Target, a DUF4232 domain-containing protein from Rhodanobacter: MALRNRFTRSFPTVLAASLPLLAISACSPRSHDTATTPVAVSASAQAGPCSATQLALGLDGGDGRFNGMSHSGTMLVLRNHGKAPCTMPARPLPQFTDSGRQPLDIVMQTTVGMHPGPVLLPVVVPPGATVTSDMRWVSGNVYDHGHCESPAFITLMIGKEAVSSAFSGHLCGAGGKPSSYSMTPFRAATTHP

Starting nanobody, numbered sequentially along its chain: QVQLQESGGGLVQAGGSLRLSCTASGRTSSLYTMGWFRQAPGKEREFVATVSLRFGWTDYADSVKGRFTISRDNAKNTVYLQMNSLKPEDTAVYYCAASHRYNLGSTSEVDYWGQGTQVTVSS

Structure prediction before any mutation:
């Protein structure tokens, strides 16, 4: 009968060799910052989480470019108006409220049957830069016994922080189900679509 | 087809002020950002200031922050550059710029240029 004990750990007593790792570091030579322009590198290395006071949220309907027969859309535009770069999650987390700030039951559409996709990396937002997400929804009452919601505000969660904007849209859903929308992950802005 | 027309340039003493205007005409509904660039003799054209036409967001080159203010009047399709505490180093041709993009901080992002207006700051 074989005993399955994988247990015997010796504890070598580490002699604390005196560590005058005060080698001091010759760090000096490196610190002889020779008028290098470390700013760009340091800015990248210092990108902490975005704060709500750094970000502005705008909604751009593209002058109706995103509208179809029974569908509507907008682009969510975030700008870092602070002086430091920051990072934010690429995945949008919006919440909708009515004019009285009461939550509305509006849900993001999910994709069914997906294998795990690649991990979304955080987005770095340099000072003055913008990032965007496309939002789409059904805006016509095309459902049997359907219903629609008309939010007054959208609030976007950025980690533990929130930014808000007025919202104008008419989001519809089938009877017995919440109104719904879709969004793309945030990415650096180029031209509008 | 967008046309940009600048006005308000001229000669001013150091420490003085000028206000530039730029009016957009044509198919202006597709513009998202307008701004100002400048070019001193023998130098490359450089960014000065920008304003979002949709959101009113502004940005400035470090060399003009606190002295220059960009603003817009969407009803008139016009942007303004208020230039205060002018220095001889601000002497340049100032160009209105417009873009279909949300950002307008380099010449590669500009879709339309104005003809330019001369600003000369005497010592």
């Amino acid at each position: 009968m074989a005993l399955r004990n994988r247990f015997t750990r010796s504890f070598p007593t580490v002699l604390a060799a005196s560590l005058p790792l005060l080698a001091i570091s010759a760090c000096s030579p490196r610190s002889h910052d020779t008028a290098t322009t470390p700013v760009a590198v340091s800015a990248s290395a210092q990108a902490g989480p975005c704060s709500a006071t750094q970000l502005a949220l705008g909604l751009d309907g593209g002058d109706g470019r995103f509208n179809g027969m029974s569908h509507s859309g907008t682009m969510l535009v975030l700008r870092n108006h602070g002086k430091a770069p920051c990072t934010m999650p690429a995945r949008p987390l919006p919440q909708f409220t009515d004019s009285g700030r009461q939550p509305l039951d509006i849900v993001m559409q999910t994709t069914v049957g997906m294998h795990p996709g690649p991990v979304l990396l955080p987005v770095v937002v340099p000072p003055g830069a913008t990032v965007t997400s496309d939002m789409r929804w059904v805006s016509g009452n095309v459902y049997d016994h359907g219903h629609c919601e008309s939010p007054a505000f959208i609030t976007l969660m950025i980690g533990k922080e929130a930014v808000s904007s007025a919202f104008s849209g008419h989001l519809c859903g089938a009877g017995g189900k919440p109104s719904s929308y879709s969004m793309t992950p945030f990415r650096a802005a180029t031209t509008h679509p | 087809q967008v046309q940009l027309q600048e006005s308000g340039g001229g000669l001013v003493q150091a420490g003085g002020s000028l206000r530039l205007s730029c009016t957009a005409s044509g198919r202006t509904s597709s513009l998202y950002t307008m701004g100002w660039f400048r070019q001193a003799p023998g130098k490359e054209r450089e960014f000065v200031a920008t304003v979002s036409l949709r959101f009113g967001w502004t940005d400035y080159a470090d060399s003009v922050k606190g002295r220059f203010t960009i603003s817009r009047d969407n009803a008139k399709n016009t942007v303004y550059l208020q230039m205060n505490s002018l220095k001889p180093e601000d002497t340049a041709v100032y160009y209105c710029a417009a873009s279909h993009r949300y950002n307008l901080g380099s010449t590669s992002e500009v879709d339309y240029w104005g003809q330019g207006t001369q600003v000369t700051v005497s010592s």

The site on the target spans strand residues Ala56 to Asp60, Met75, Val77 to Arg79, Gly128 to Thr130 and Thr132, with Gly62, Asp63 and His192 in loops. The nanobody initially meets it through Tyr32 in CDR1, Arg54, Phe55 and Trp57 in CDR2, and Tyr102 and Asn103 in CDR3. Every structure and effect described here comes from computer prediction, not measurement. Each variant changes the working design, the best nanobody so far, and is compared with it.

With isoleucine in place of Phe55, affinity is predicted to stay about the same. The CDR2 phenylalanine lies against the target's Gly58, Leu59 and Val77. Isoleucine keeps Gly58 and Val77 but lets go of Leu59, while the neighboring binder residue Arg54 settles against the target's Asp60. A smaller hydrophobic side chain seems sufficient here, but the working design keeps Phe55.

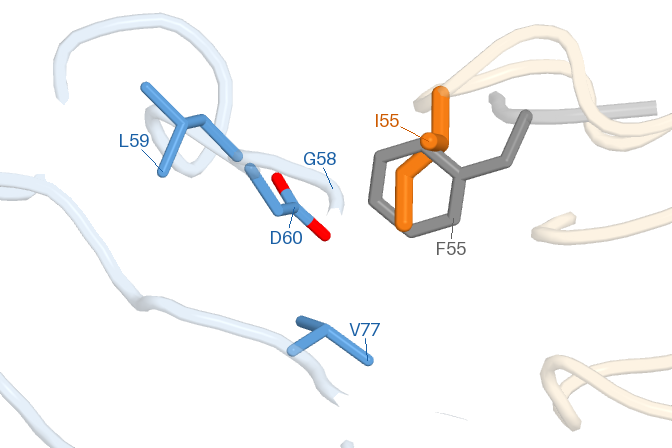
Isoleucine in place of Phe55 near Gly58, Leu59, Asp60 and Val77, with the old side chain gray, the new one orange and target residues blue. Dashes in these pictures mark polar contacts in a single prediction; only those that persist from model to model count as bonds in the text.

What happens with serine in place of Tyr102 is that predicted binding goes down. This CDR3 tyrosine hydrogen-bonds to the target's Asp60 and rests on Met75, Val77, Thr130 and His192. The variant yields no reliable bound structure. Serine retains a hydroxyl, but presumably lacks the reach and surface to span those residues, and Tyr102 stays.

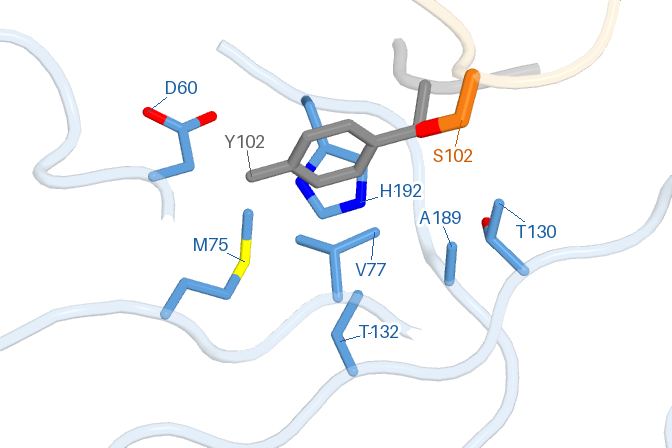
Serine in place of Tyr102, with target residues including Asp60, Met75, Val77 and Thr130.

Our calculations indicate that glutamine in place of Trp57 strongly disfavors complex formation. The CDR2 tryptophan covers the target's Ala56, Leu57, Gly58, Val77 and Arg79, and with glutamine the nanobody cannot be placed with confidence. A flexible polar side chain is probably a poor substitute for a broad, flat ring over this stretch of strand. The change is dropped.

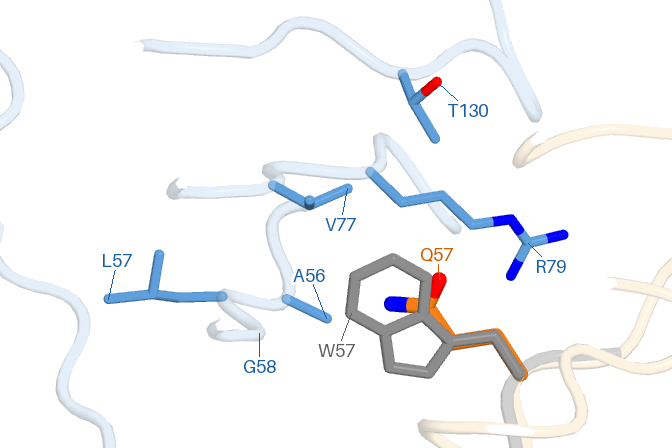
Glutamine in place of Trp57, laid onto the earlier design's pose, with the target's Ala56, Leu57, Gly58, Val77 and Arg79.

The model says glutamate in place of Asn103 strengthens the interface. The CDR3 asparagine makes a hydrogen bond to the target's Thr130. Glutamate bonds to both the side chain and the backbone of that threonine and also lies against it and Ala129. Its extra length and two accepting oxygens plausibly allow this fuller grip on the strand. Glu103 enters the working design.

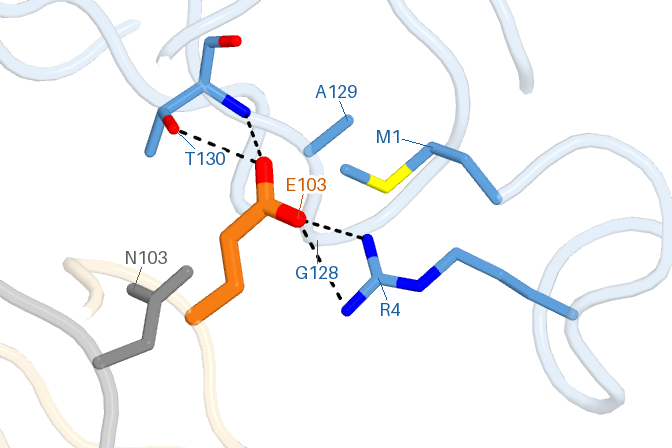
Glutamate in place of Asn103, with target residues including Gly128, Ala129 and Thr130.

In the presence of asparagine in place of Arg54, modelled binding appears greatly diminished. The CDR2 arginine forms salt bridges with the target's Asp60 and Asp63, and the variant has no dependable binding pose. Short, neutral asparagine cannot offset those two negative charges, which likely explains the loss. Arg54 is retained.

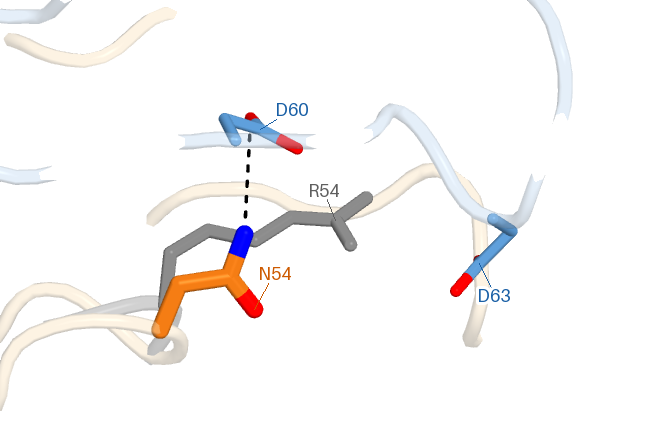
Asparagine in place of Arg54, with the target's Asp60 and Asp63.

With phenylalanine in place of Tyr102, affinity is expected to decrease. Removing the hydroxyl removes the hydrogen bond to the target's Asp60. The ring also leaves Val77 and picks up Ala189 and Thr190, with a backbone hydrogen bond to the latter, while the binder's Glu103 loses its packing on Thr130. The hydroxyl seems to hold the ring in a useful position, and the tyrosine remains.

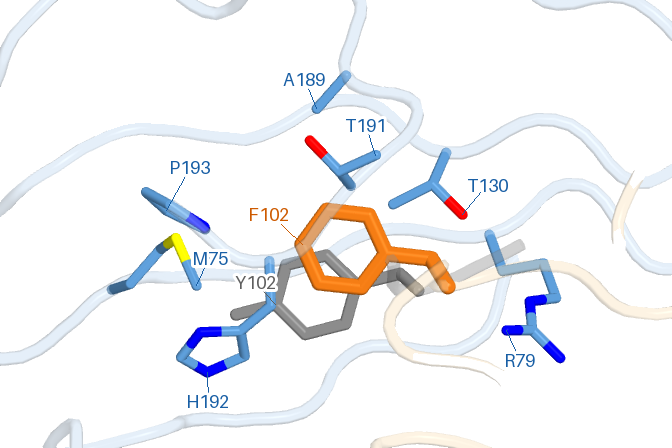
Phenylalanine in place of Tyr102, with target residues including Met75, Thr130, Ala189 and His192.

What happens with lysine in place of Arg101 is that predicted binding essentially stays put. The CDR3 arginine leans on Thr191, near the target's C-terminus, and lysine only grazes it. That contact apparently contributes little, at least when the positive charge is preserved. The working design keeps Arg101.

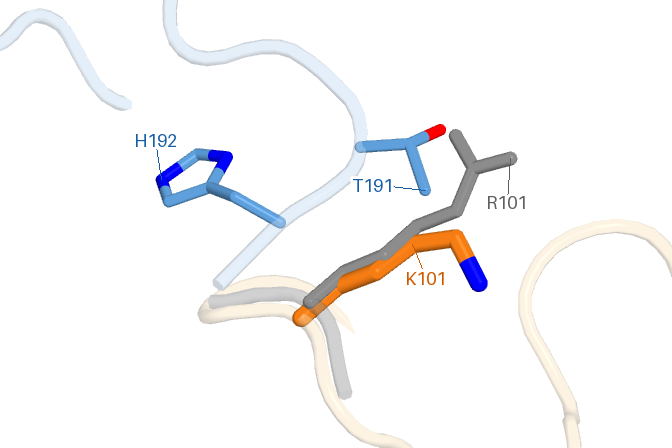
Lysine in place of Arg101, with the target's Thr191 and His192.

Our calculations indicate that arginine in place of Tyr102, together with tyrosine in place of Glu109, strongly disfavors the complex. No trustworthy pose emerges. Glu109, also in CDR3, has no consistent contact with the target, whereas Tyr102 has many. Loss of the ring at 102 is therefore the likelier cause, though the two changes are not separated. Neither is kept.

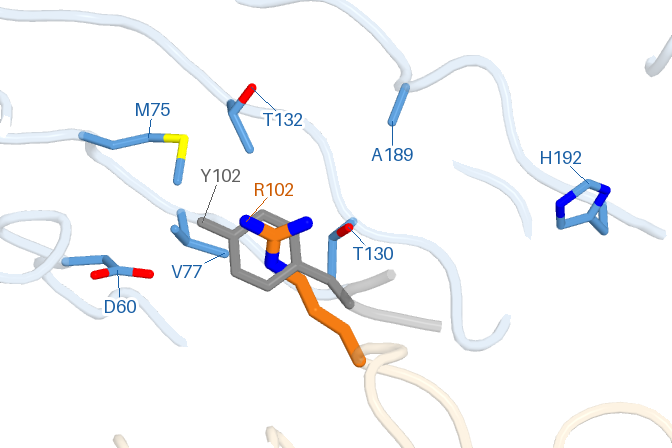
Arginine in place of Tyr102, with target residues including Asp60, Met75, Val77 and His192.

The model says arginine in place of Tyr102, paired with phenylalanine in place of Glu109, greatly weakens the interface. The bound arrangement is again uncertain. Arginine could in principle pair with the target's Asp60, but it may suit the nonpolar Met75 and Val77 poorly. Both variants also trade the charge at 109 for a ring, so arginine cannot take all the blame. This pair is set aside too.

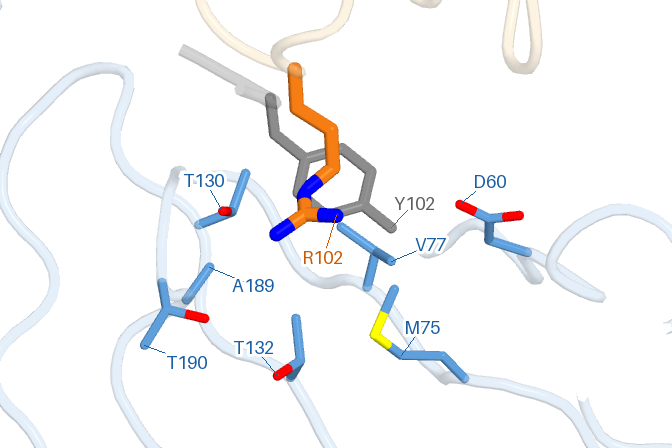
Arginine in place of Tyr102, with target residues including Asp60, Met75, Thr130 and Thr190.

In the presence of tyrosine in place of Glu103, computed binding appears sharply diminished. No convincing complex forms to replace the one in which glutamate bonds to the target's Thr130. Asparagine and glutamate both fit here, so a bulky ring may be unable to offer its polar group in the same place. Glu103 stays.

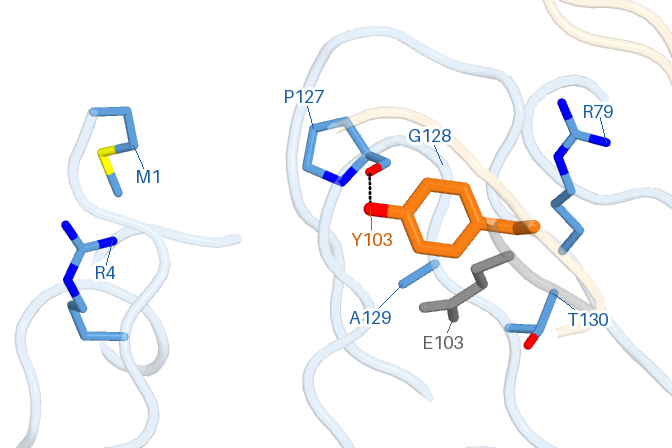
Tyrosine in place of Glu103, with target residues including Gly128, Ala129 and Thr130.

With tryptophan in place of Tyr102 and histidine in place of Gly105, both in CDR3, affinity is predicted to fall steeply. Tryptophan still lies on the target's Asp60, Val77 and Thr130 and reaches Ala189, but loses the Asp60 hydrogen bond and the contacts with Met75, Thr132 and His192. The binder's Tyr32 and Phe55 lose their hold on Asp60 as well. His105 merely brushes the target's Arg4 and Gly128. The larger ring may disturb the arrangement around Asp60, or replacing glycine may strain the loop. Neither change is adopted.

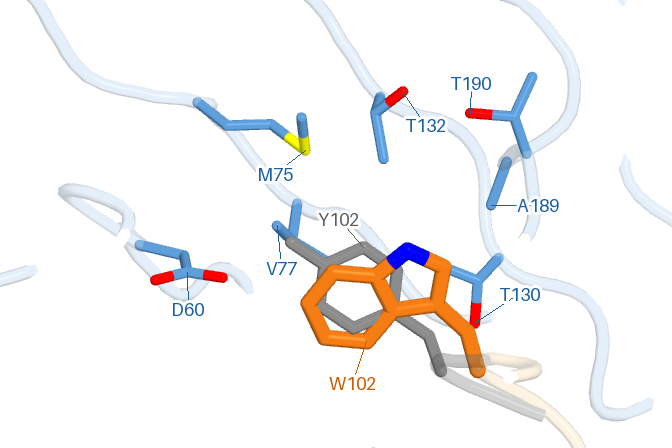
Tryptophan in place of Tyr102, with target residues including Asp60, Val77, Thr130 and Ala189.

What happens with threonine in place of Tyr32 and phenylalanine in place of Trp57 is that predicted binding drops a long way. Tyr32 hydrogen-bonds to the target's Asp60 and touches His192, while Trp57 covers the patch from Ala56 to Arg79's side of the sheet. With both side chains shortened, the nanobody has no well-defined placement. Either loss could be responsible, and both changes are discarded.

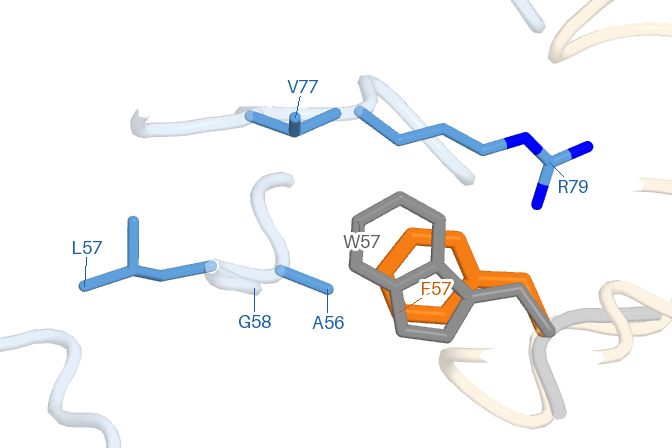
Phenylalanine in place of Trp57, with the target's Ala56, Leu57, Gly58, Val77 and Arg79.

Our calculations indicate that lysine in place of Tyr32, along with isoleucine in place of Phe55, strongly favors complex formation. The nanobody shifts on the target. Lys32 gives up the tyrosine's hydrogen bond and only skims Asp60 and Met75, while Ile55 sits on Gly58, Asp60 and Val77. The binder's Arg54 gains packing against Gly62 and Asp63, although Tyr102 leaves His192 and Glu103 loses its packing on Thr130.

These contacts do not fully explain so large a gain. Extra positive charge near the two aspartates may help, as may room for Arg54 to settle. Isoleucine alone was neutral in an earlier design, which points to lysine or the combination, but lysine is never tested alone. Both changes join the working design.

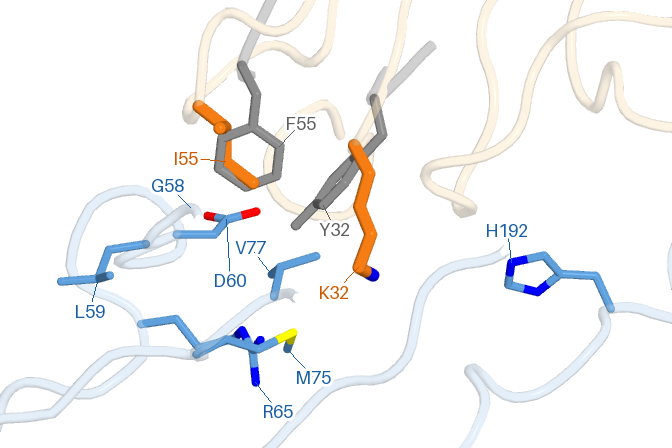
Isoleucine in place of Phe55 and lysine in place of Tyr32, with target residues including Gly58, Asp60, Met75 and Val77.

The model says valine in place of Trp57 severely weakens the interface. Of the tryptophan's partners on the target, valine keeps only Arg79. The pose moves, and the binder's Arg54 loses its packing on Gly62 and Asp63. The binder's Asp62 gains a salt bridge to the target's Lys83, but the binder's Lys65 comes close to that same positive charge. Hydrophobicity without breadth seems inadequate at 57, and tryptophan is retained.

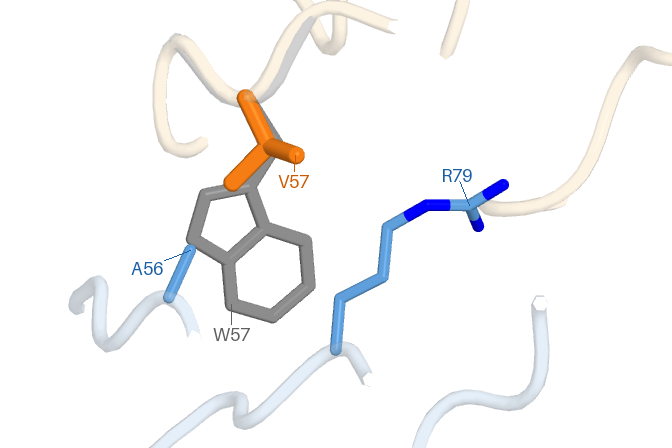
Valine in place of Trp57, with the old binder laid onto the new pose, beside the target's Ala56 and Arg79.

In the presence of leucine in place of Ile55 and asparagine in place of Glu103, predicted binding appears diminished. Leucine keeps isoleucine's contacts and adds the target's Leu59. Asparagine exchanges the bonds to Thr130 and the contact with Ala129 for a hydrogen bond to the backbone of Gly128. Given the earlier gain from glutamate, its removal is the likelier cause, though leucine may contribute. Neither change is carried forward.

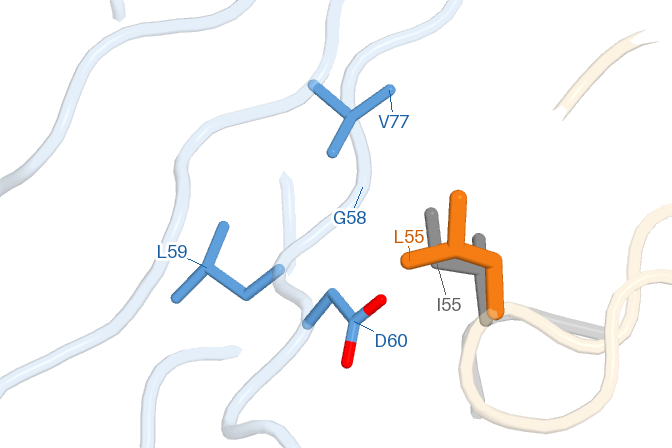
Leucine in place of Ile55, with the target's Gly58, Leu59, Asp60 and Val77.

With tyrosine in place of Trp57 and lysine in place of His100, affinity is expected to decrease sharply. The variant gives no credible pose. His100, in CDR3, makes only glancing contact with the target's His192, so suspicion falls mainly on the smaller ring at 57, although the lysine's effect is unknown. The working design is unchanged.

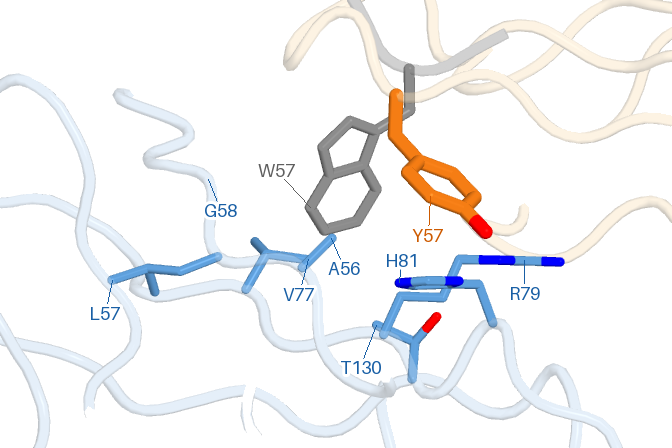
Tyrosine in place of Trp57, with target residues including Ala56, Leu57, Gly58, Val77 and Arg79.

What happens with phenylalanine in place of Trp57, this time alone, is that computed binding goes far down. The ring still meets the target's Ala56, Leu57, Gly58 and Arg79 but misses Val77. As the nanobody repositions, its Tyr102 gains a backbone hydrogen bond to Arg79 and its Glu103 comes away from Ala129. The full double ring seems necessary to cover the patch and hold the pose, so Trp57 stays.

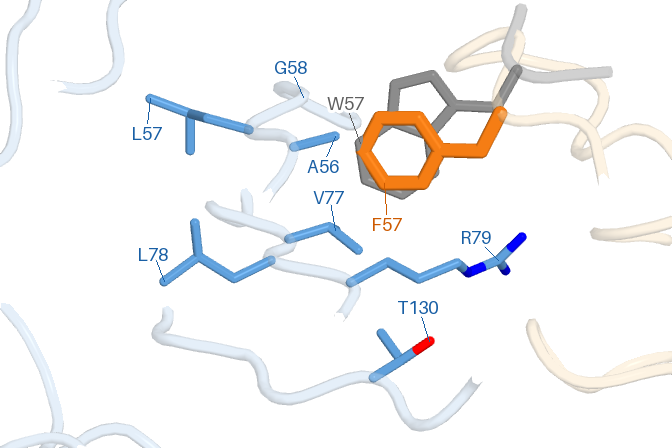
Phenylalanine in place of Trp57, with target residues including Ala56, Gly58, Val77 and Arg79.

Our calculations indicate that tyrosine in place of Arg54, with threonine in place of Ile55, strongly disfavors the complex. Tyrosine touches the target's Asp60 but loses both salt bridges, and threonine retains only Gly58. In the altered pose, the binder's Lys32 forms a salt bridge with Asp60 and Tyr102 reaches Ala189, without making up the deficit. The result fits a need for arginine at 54, though reduced hydrophobic contact at 55 may also matter. Both changes are dropped.

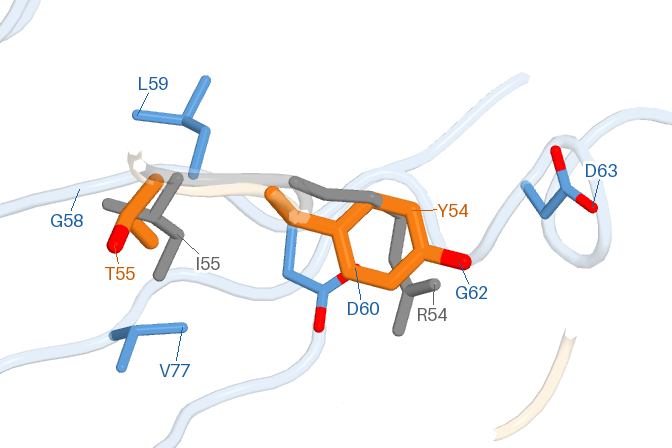
Tyrosine in place of Arg54 and threonine in place of Ile55, with target residues including Gly58, Asp60, Asp63 and Val77.

The best design overall carries Lys32, Ile55 and Glu103. It is predicted to bind far better than the starting nanobody, through a confidently modelled interface.

Final sequence: QVQLQESGGGLVQAGGSLRLSCTASGRTSSLKTMGWFRQAPGKEREFVATVSLRIGWTDYADSVKGRFTISRDNAKNTVYLQMNSLKPEDTAVYYCAASHRYELGSTSEVDYWGQGTQVTVSS

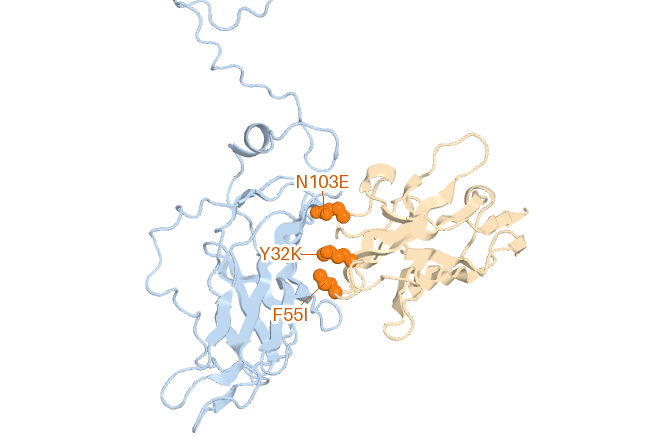
The whole final complex, with the target pale blue, the binder pale orange and the side chains that differ from the start as orange spheres.

For this target, the predictions favor a binder that combines broad packing on the strands with well-placed charges and hydrogen bonds. In CDR2, they favor arginine at 54 to bridge the target's Asp60 and Asp63, a hydrophobic residue such as isoleucine at 55 over Gly58 and Val77, and tryptophan at 57 across Ala56 to Gly58, Val77 and Arg79. The binder's Asp59 also pairs with Arg79 in the final model, but is never varied. In CDR3, they favor tyrosine at 102, with its ring on the target's Met75, Val77 and Thr130 and its hydroxyl on Asp60, and glutamate at 103 to bond with Thr130. Lysine at 32 is favored in the company of Ile55, and position 101 accepts either arginine or lysine.

The predictions argue against shrinking Trp57, even to another aromatic, removing the charge at 54, stripping the ring or hydroxyl from Tyr102, and putting a bulky ring at 103. New contacts around the edge of the site do not make up for those losses in these models.